# Designing a minibinder against a Vibrio CBS domain-containing protein

How can a small protein cover an oily patch that has charged groups along its edge? The site on this CBS domain-containing protein from Vibrio posed that problem: its helices offered hydrophobic side chains, while arginines and loops lay alongside them. Burying the first tends to favor binding, but burying polar groups without partners is costly.

Target sequence: MVMYNTSLAMGNRLPAAHSIQTEMDNNFICVGASLSVEAVIAILRSSSLTDKRLNLIFISGDAGEYLGFVYLSKVVVSQMNIIMKDIMHKSDIAISALMDKVQARKLLLDSHLPMIPIIDTRNRVIGAYSI

Starting binder, 85 residues: SISLSELVNSDDTSDIFYLLVYIREKKGEKFGLTDEQVEKAADKLAKAFGIDASDEETKKILRDLLKNGSPESQEKFRELVEKNQ

Here is the predicted structure of the unmutated complex.
């Protein structure tokens, strides 16, 4: 399963002024953990027709739940038959869609990652946060 | 969309990884990079992977990858990256 620059409408009922949703970015790629390097390379190539300049991609499980990430540098030097699960960095560092902006920024900075995912109540990636 | 020239000239280090994406899936695709573009991309590639490209054998591997992108050049590049880790 592959999720590109997917924008899921969260609806206007959520408090916006202090939540991270006002700074959420749709510029991310999330792919399934069972996908091979070859499959991910094809996805990355097709997505380079957009203005995506990503250092890493998010990895999801079968239910779409966030599992971790892989750096693009690792993908582009790995053997074609290797799958994402075998090279990903397992991580549960993620921002809740309702998280306060100050708390979210601190989490990103403390993570030492160039970006971290924003997840919904079912742990699915709905956005990304970077500085 | 982004062109190959923009990838080579970009200040964004992630753009060199997208150039590698094109090279790795290329069968039937051709890069018409000038010698100047090849040298610039090789420098960026070496920096991105922590490769010391001061010797001519290392420079040749990087240039061959960027000009030809053949399976052999890709394997030599992979080996070079593994040695520098």
């Amino acid at each position: 399963m592959v999720m590109y620059n997917t924008s899921l409408a969260m609806g206007n009922r959520l408090p916006a002024a202090h939540s991270i949703q006002t700074e959420m970015d749709n510029n991310f790629i999330c792919v399934g953990a069972s996908l091979s390097v070859e499959a991910v390379i094809a996805i990355l190539r097709s997505s380079s027709l957009t203005d995506k300049r990503l250092n890493l991609i998010f990895i999801s499980g079968d239910a779409g739940e966030y599992l971790g990430f892989v750096y693009l540098s690792k993908v582009v030097v790995s053997q074609m038959n290797i799958i994402m699960k075998d090279i990903m960095h397992k991580s549960d560092i993620a921002i809740s869609a309702l998280m306060d902006k100050v708390q979210a920024r601190k989490l990103l900075l403390d993570s030492h990652l160039p970006m971290i995912p924003i997840i919904d109540t079912r742990n699915r990636v709905i956005g990304a946060y970077s500085i | 969309s982004i062109s190959l020239s923009e990838l080579v000239n970009s200040d964004d280090t992630s753009d060199i990884f997208y150039l590698l994406v094109y090279i790795r899936e290329k069968k039937g695709e051709k890069f018409g990079l000038t010698d100047e573009q090849v040298e610039k991309a090789a420098d960026k590639l070496a920096k991105a992977f922590g490769i010391d490209a001061s010797d001519e054998e290392t420079k040749k591997i990087l240039r061959d990858l960027l000009k030809n992108g053949s399976p052999e050049s890709q394997e030599k590049f992979r080996e070079l990256v593994e040695k520098n880790q």

The binder met the site mainly through its second helix. Each trial made one or more swaps in the running best, initially this starting design. All structures and changes in binding were computed, and none was measured.

## Trial 1. S14V and F17V

The binder's Ser14 grazed target Arg53, Leu54 and Asn55, while its Phe17 rested on target Leu72 and Ser73. Predicted binding for the double swap was weaker than for the running best, and it was dropped.

Val14 packed against target Arg53, and Val17 added target Val76 to its contacts, but binder Asp15 stopped packing on Arg53. Valine is a poor helix former, so the pair may have unsettled the second helix.

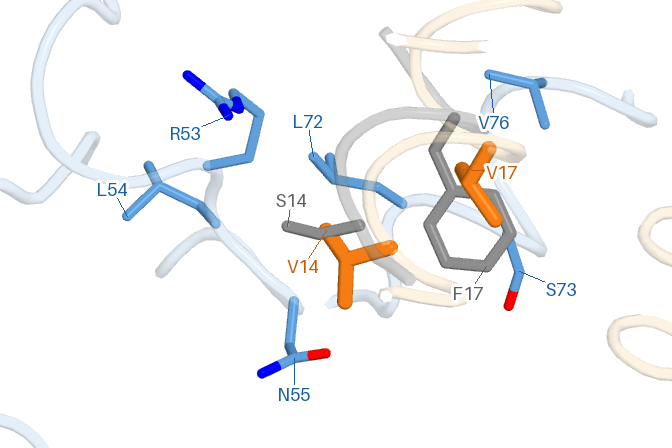
S14V and F17V near target Arg53, Leu72 and Ser73, with old side chains gray, new ones orange and target residues blue. These views use one predicted model apiece and draw its polar contacts as dashes; some don't hold up in repeat predictions, and the text doesn't count them.

## Trial 2. F17W

Here the binder's Phe17, lying on target Leu72 and Ser73, was swapped alone. With tryptophan there, the complex was expected to be about as stable as before, so the running best stood.

Trp17 kept that packing and hydrogen-bonded to target Asn55. The position apparently had room for a larger ring without rewarding it.

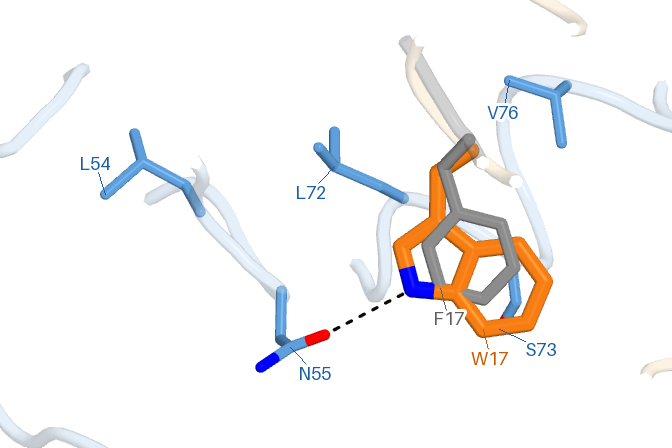
F17W beside target Asn55, Leu72 and Ser73.

## Trial 3. K26E

This swap reversed the charge of binder Lys26, a loop residue that only brushed target Arg45. The takeaway was that predicted binding held roughly steady, and the swap was not kept.

Glu26 found no lasting partner, although binder Ser14 gained a hydrogen bond to target Asn55. The position was probably too peripheral for its charge to matter much.

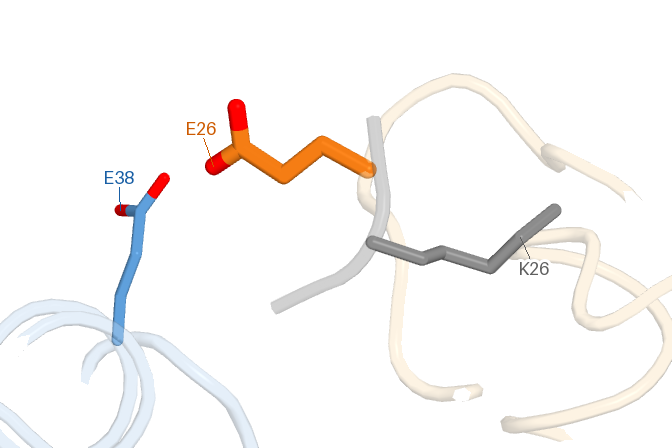
K26E shown with target Glu38.

## Trial 4. Y18F

The binder's Tyr18 packed against target Arg53 and Leu72, and this swap removed only its hydroxyl. The computed verdict was an impaired binder, which was set aside.

The variant could not be placed reliably on the target. The hydroxyl may have suited the polar loop around target Arg53, though packing alone did not explain its importance.

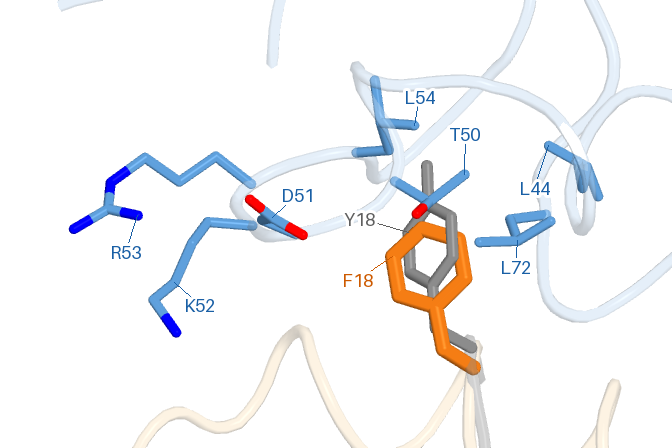
Y18F among target Arg53, Leu54 and Leu72.

## Trial 5. L20F, E25M and F77M

In the binder, Leu20 sat on target Val76, Glu25 lay against target Ile41 and Arg45, and Phe77 skimmed target Val77. Modeled together, the swaps appeared to impair binding and were discarded.

Phe20 reached both target valines, but neither methionine held a contact. The binder shifted, losing the salt bridge from its Asp15 to target Arg53. The bulkier ring may have displaced the helix, but no swap could be singled out.

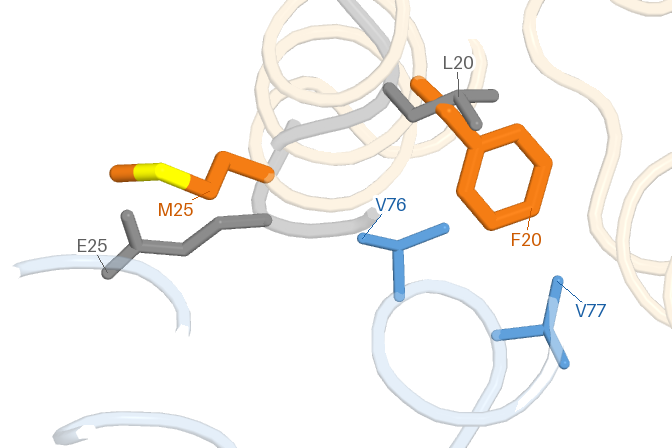
L20F and E25M with target Val76 and Val77.

## Trial 6. S1Y and L20R

The binder's Ser1 lightly touched target Thr50 and Asp51, and its Leu20 covered target Val76. The predicted consequence for complex formation was a large loss, leaving the running best unchanged.

No dependable binding arrangement emerged. Putting a charged arginine against a valine was a plausible cause, although the tyrosine's share was unknown.

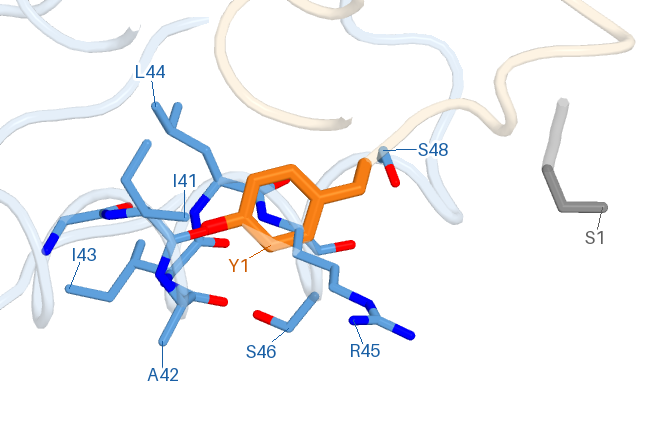
S1Y near target Leu44, Arg45 and Ser46.

## Trial 7. V21K

The binder's Val21 nestled among target Ile41, Leu44 and Arg45. Predicted binding strength with lysine there was far below that of the running best, so valine stayed.

The model found no convincing placement. A long, positive side chain probably fitted poorly between hydrophobic residues and beside another positive charge.

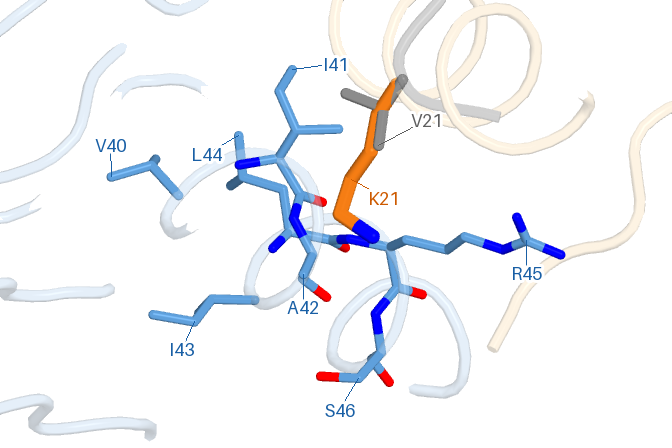
V21K facing target Ile41, Leu44 and Arg45.

## Trial 8. F49A

From the third helix, binder Phe49 packed on target Ser73 and Val77. With alanine in its place, the complex was expected to be less stable, and the swap was rejected.

Ala49 hardly reached target Ser73. The binder moved, forming other hydrophobic contacts but breaking the salt bridge between its Asp15 and target Arg53. The ring seemed to have braced the binder's orientation.

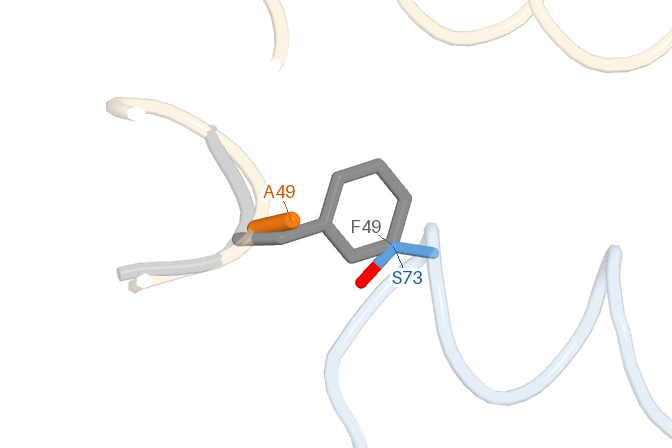
F49A opposite target Ser73.

## Trial 9. R24V

The binder's Arg24 lay across target Ile41, Val76 and Met80, and hydrogen-bonded to the backbone of target Val75, Val76 and Ser78. In this case predicted binding deteriorated, and arginine was retained.

Val24 still touched target Ile41 and Met80, but lost Val76 and the hydrogen bonds. It was probably too short to fill the space it inherited.

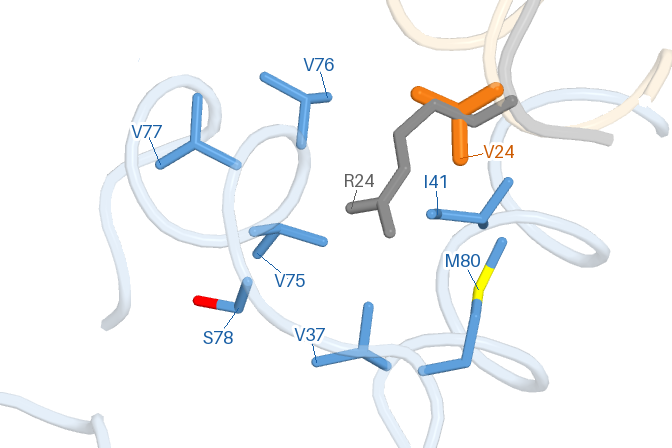
R24V among target Ile41, Val76 and Met80.

## Trial 10. S1W, D12S and F17N

The binder's Ser1 was in glancing contact with target Thr50 and Asp51, its Asp12 packed on target Arg53, and its Phe17 on target Leu72 and Ser73. The computed verdict was an improved binder, which became the running best.

Trp1 packed against target Leu44 and Arg45 and hydrogen-bonded to their backbone. Ser12 left the interface, while Asn17 kept the old ring's partners. A new anchor at the terminus was an attractive explanation, but this trial could not divide the credit.

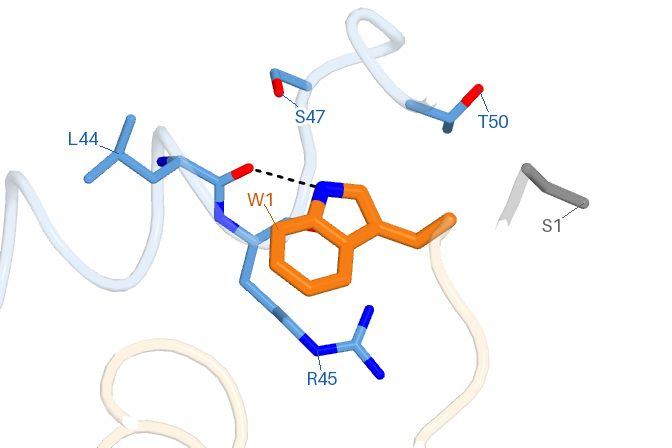
S1W beside target Leu44, Arg45, Ser47 and Thr50.

## Trial 11. I2P

In the running best, binder Ile2 leaned on target Arg53. As modeled, proline there appeared to impair binding severely, and it was not adopted.

No trustworthy pose remained. Proline restricts the backbone, so it may have both removed packing and misdirected the neighboring binder Trp1.

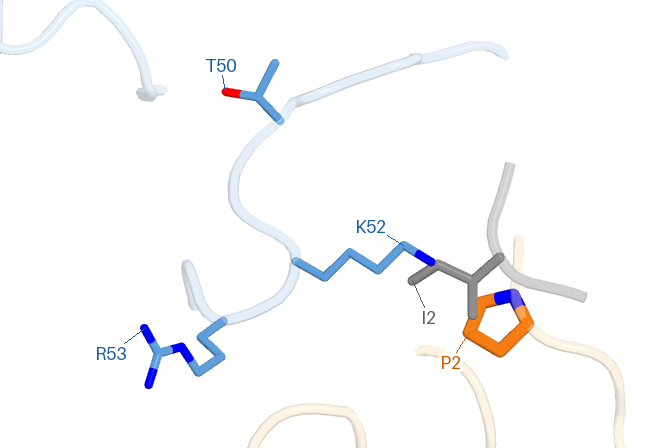
I2P near target Thr50, Lys52 and Arg53.

## Trial 12. K27E

The binder's Lys27 formed a salt bridge with target Glu38. Reversing its charge brought a large predicted loss in complex formation, so lysine remained.

The variant had no well-defined position on the target. The likely reason was that an attraction had become a repulsion between carboxylates.

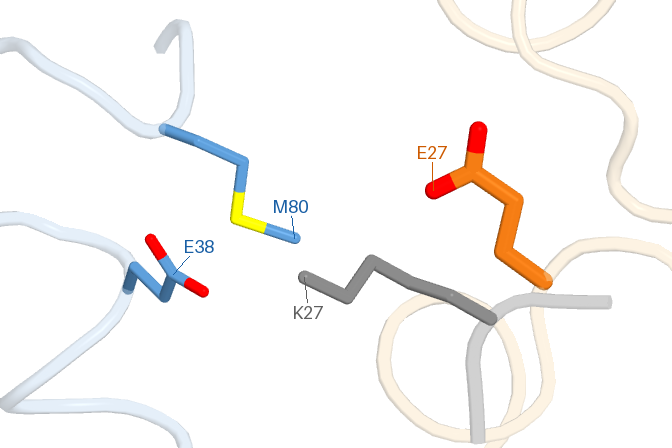
K27E with target Glu38 and Met80.

## Trial 13. S14N

By now the binder's Ser14 packed against target Arg53. Predicted binding for the asparagine variant was stronger than for the running best, which it replaced.

Asn14 hydrogen-bonded to the backbone of target Arg53 and packed on both Arg53 and Asn55. Its amide probably supplied the reach and polarity to engage this loop.

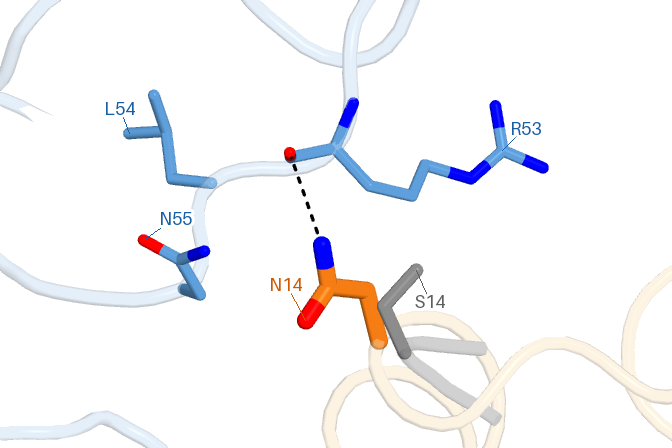
S14N against target Arg53, Leu54 and Asn55.

## Trial 14. N17I, Y18W and E29K

The binder's Asn17 touched target Leu72 and Ser73. Its Tyr18 packed on target Arg53 and Leu72 and now hydrogen-bonded to the backbone of target Leu54, while its Glu29 had no regular partner. With all three swaps, the complex was expected to be less stable, and none was kept.

Ile17 added target Val76, Trp18 added target Leu44 and Leu54 while keeping the hydrogen bond, and Lys29 stayed unengaged. However, target Arg53 lost its salt bridge with binder Glu6 and its packing with binder Asn14. Extra bulk may have disturbed those interactions.

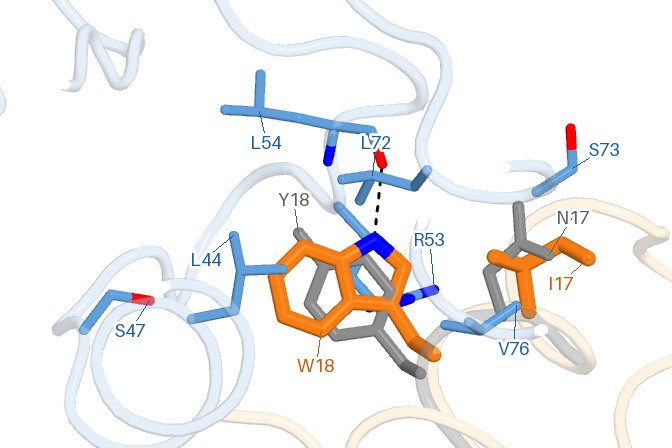
N17I and Y18W near target Leu44, Arg53, Leu54, Leu72 and Val76.

## Trial 15. R24L

The binder's Arg24 still spanned target Ile41, Val76 and Met80, hydrogen-bonding to the nearby backbone. The takeaway for leucine was that predicted binding improved, giving a new running best.

Leu24 kept all that packing without the hydrogen bonds, and binder Glu75 gained a hydrogen bond to target Gln79. Unlike valine in the earlier design, leucine reached target Val76. Filling this hydrophobic space without burying a charge probably mattered more than bonding to the backbone.

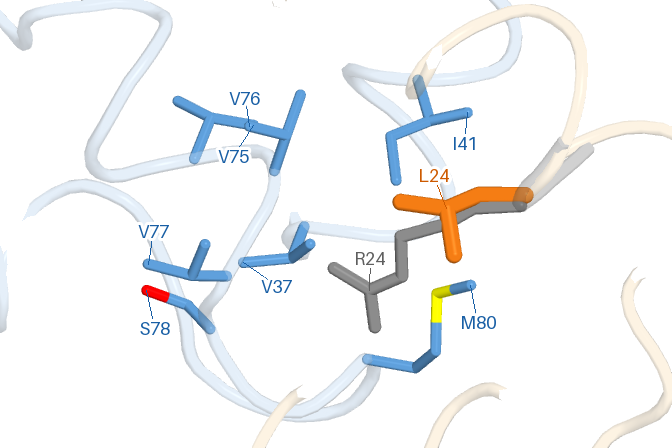
R24L among target Ile41, Val76 and Met80.

## Trial 16. W1S

The binder's Trp1 packed on target Arg45 and hydrogen-bonded to the backbone of target Leu44, Arg45 and Ser47. The computed verdict on restoring serine was a much poorer binder, so tryptophan stayed.

The complex could no longer be modeled with confidence. Because this swap stood alone, it supported the inference that the design had come to depend on Trp1 as an anchor.

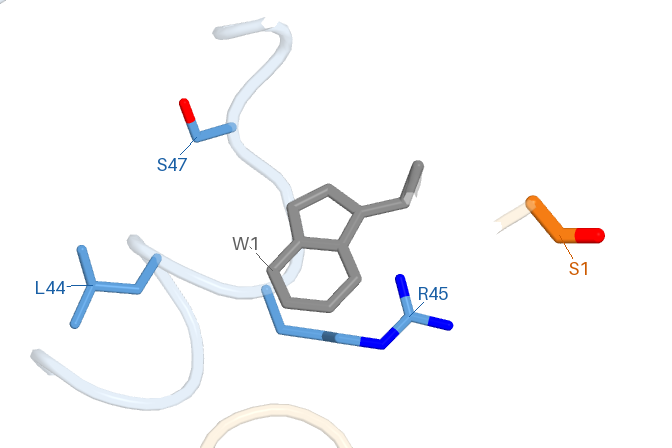
W1S beside target Leu44, Arg45 and Ser47.

## Trial 17. N9E, Y18W and Y22E

The binder's Asn9 made no persistent contact, its Tyr18 engaged target Arg53, Leu54 and Leu72, and its Tyr22 grazed target Arg45. In the model, these swaps appeared to weaken binding greatly, and they were abandoned.

Glu9 stayed unengaged, and Glu22 formed a salt bridge with target Arg45. Trp18 gained target Leu44 but left Arg53. Binder Trp1 lost its hydrogen bonds to target Leu44 and Arg45, and binder Glu6 its salt bridge to target Arg53. That bridge broke in both Y18W variants, suggesting crowding, although the swap was never tested alone.

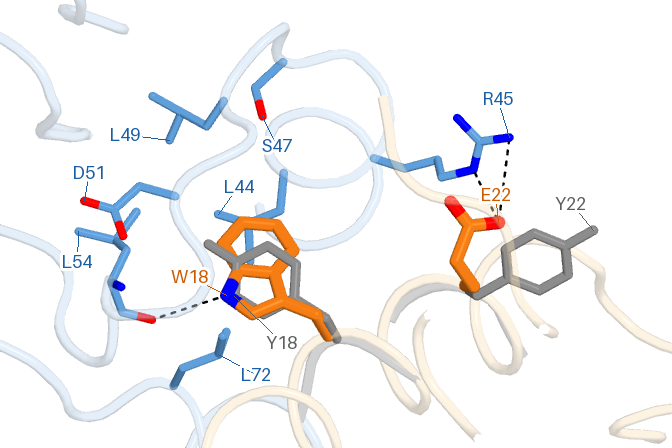
Y18W and Y22E near target Leu44, Arg45, Leu54 and Leu72.

## Trial 18. K26N and E75D

The binder's Lys26 sat close to the like charge of target Arg45, and its Glu75 hydrogen-bonded to target Gln79. The predicted consequence for complex formation was a gain, and this variant became the running best.

Asn26 made no stable contact, and Asp75 only brushed target Gln79. Binder Glu25 gained packing on target Ala42 but lost a salt bridge to target Arg45. Relief of repulsion may have helped, but K26E had made little difference earlier, and the contacts left the gain largely unexplained.

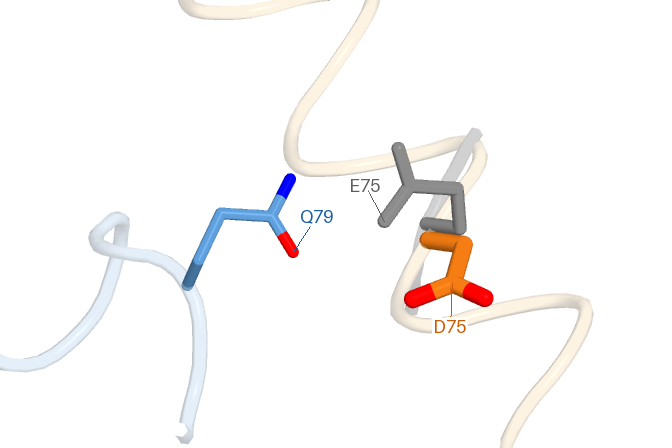
E75D beside target Gln79.

## The resulting design

The best design overall carried S1W, D12S, S14N, F17N, R24L, K26N and E75D. It had a confidently modeled interface and was predicted to bind far better than the start.

Final sequence: WISLSELVNSDSTNDINYLLVYILENKGEKFGLTDEQVEKAADKLAKAFGIDASDEETKKILRDLLKNGSPESQDKFRELVEKNQ

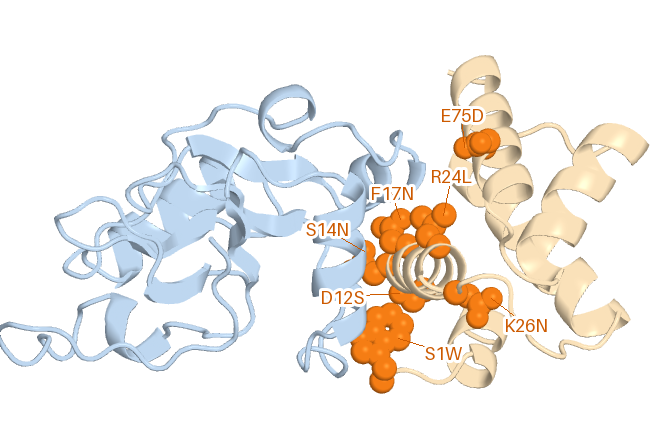
The final complex, with the target pale blue, the binder pale orange and side chains that differ from the start as orange spheres.

## What this target wanted

The predictions favored uncharged, well-fitted side chains over the target's Ile41, Leu44, Val76, Val77 and Met80, supplied by binder Leu20, Val21, Leu24 and Phe49. At the edge, they favored binder Trp1, whose ring could both pack and hydrogen-bond near target Arg45, followed by Ile2 rather than proline.

Along the target's Arg53 loop, they favored hydrogen-bonding side chains, namely binder Asn14 and Tyr18, with acidic Glu6 and Asp15 pairing with the arginine. Binder position 17 seemed more tolerant. Lysine was preferred to glutamate at binder position 27, although its salt bridge with target Glu38 was not evident in the final model.

The predictions argued against putting charge into the hydrophobic patch, shrinking binder positions 1 or 49, using a side chain as short as valine at 24, or removing the hydroxyl of binder Tyr18. Added contacts were no guarantee either, since several variants that gained them loosened their hold on target Arg53 and were predicted to bind less well.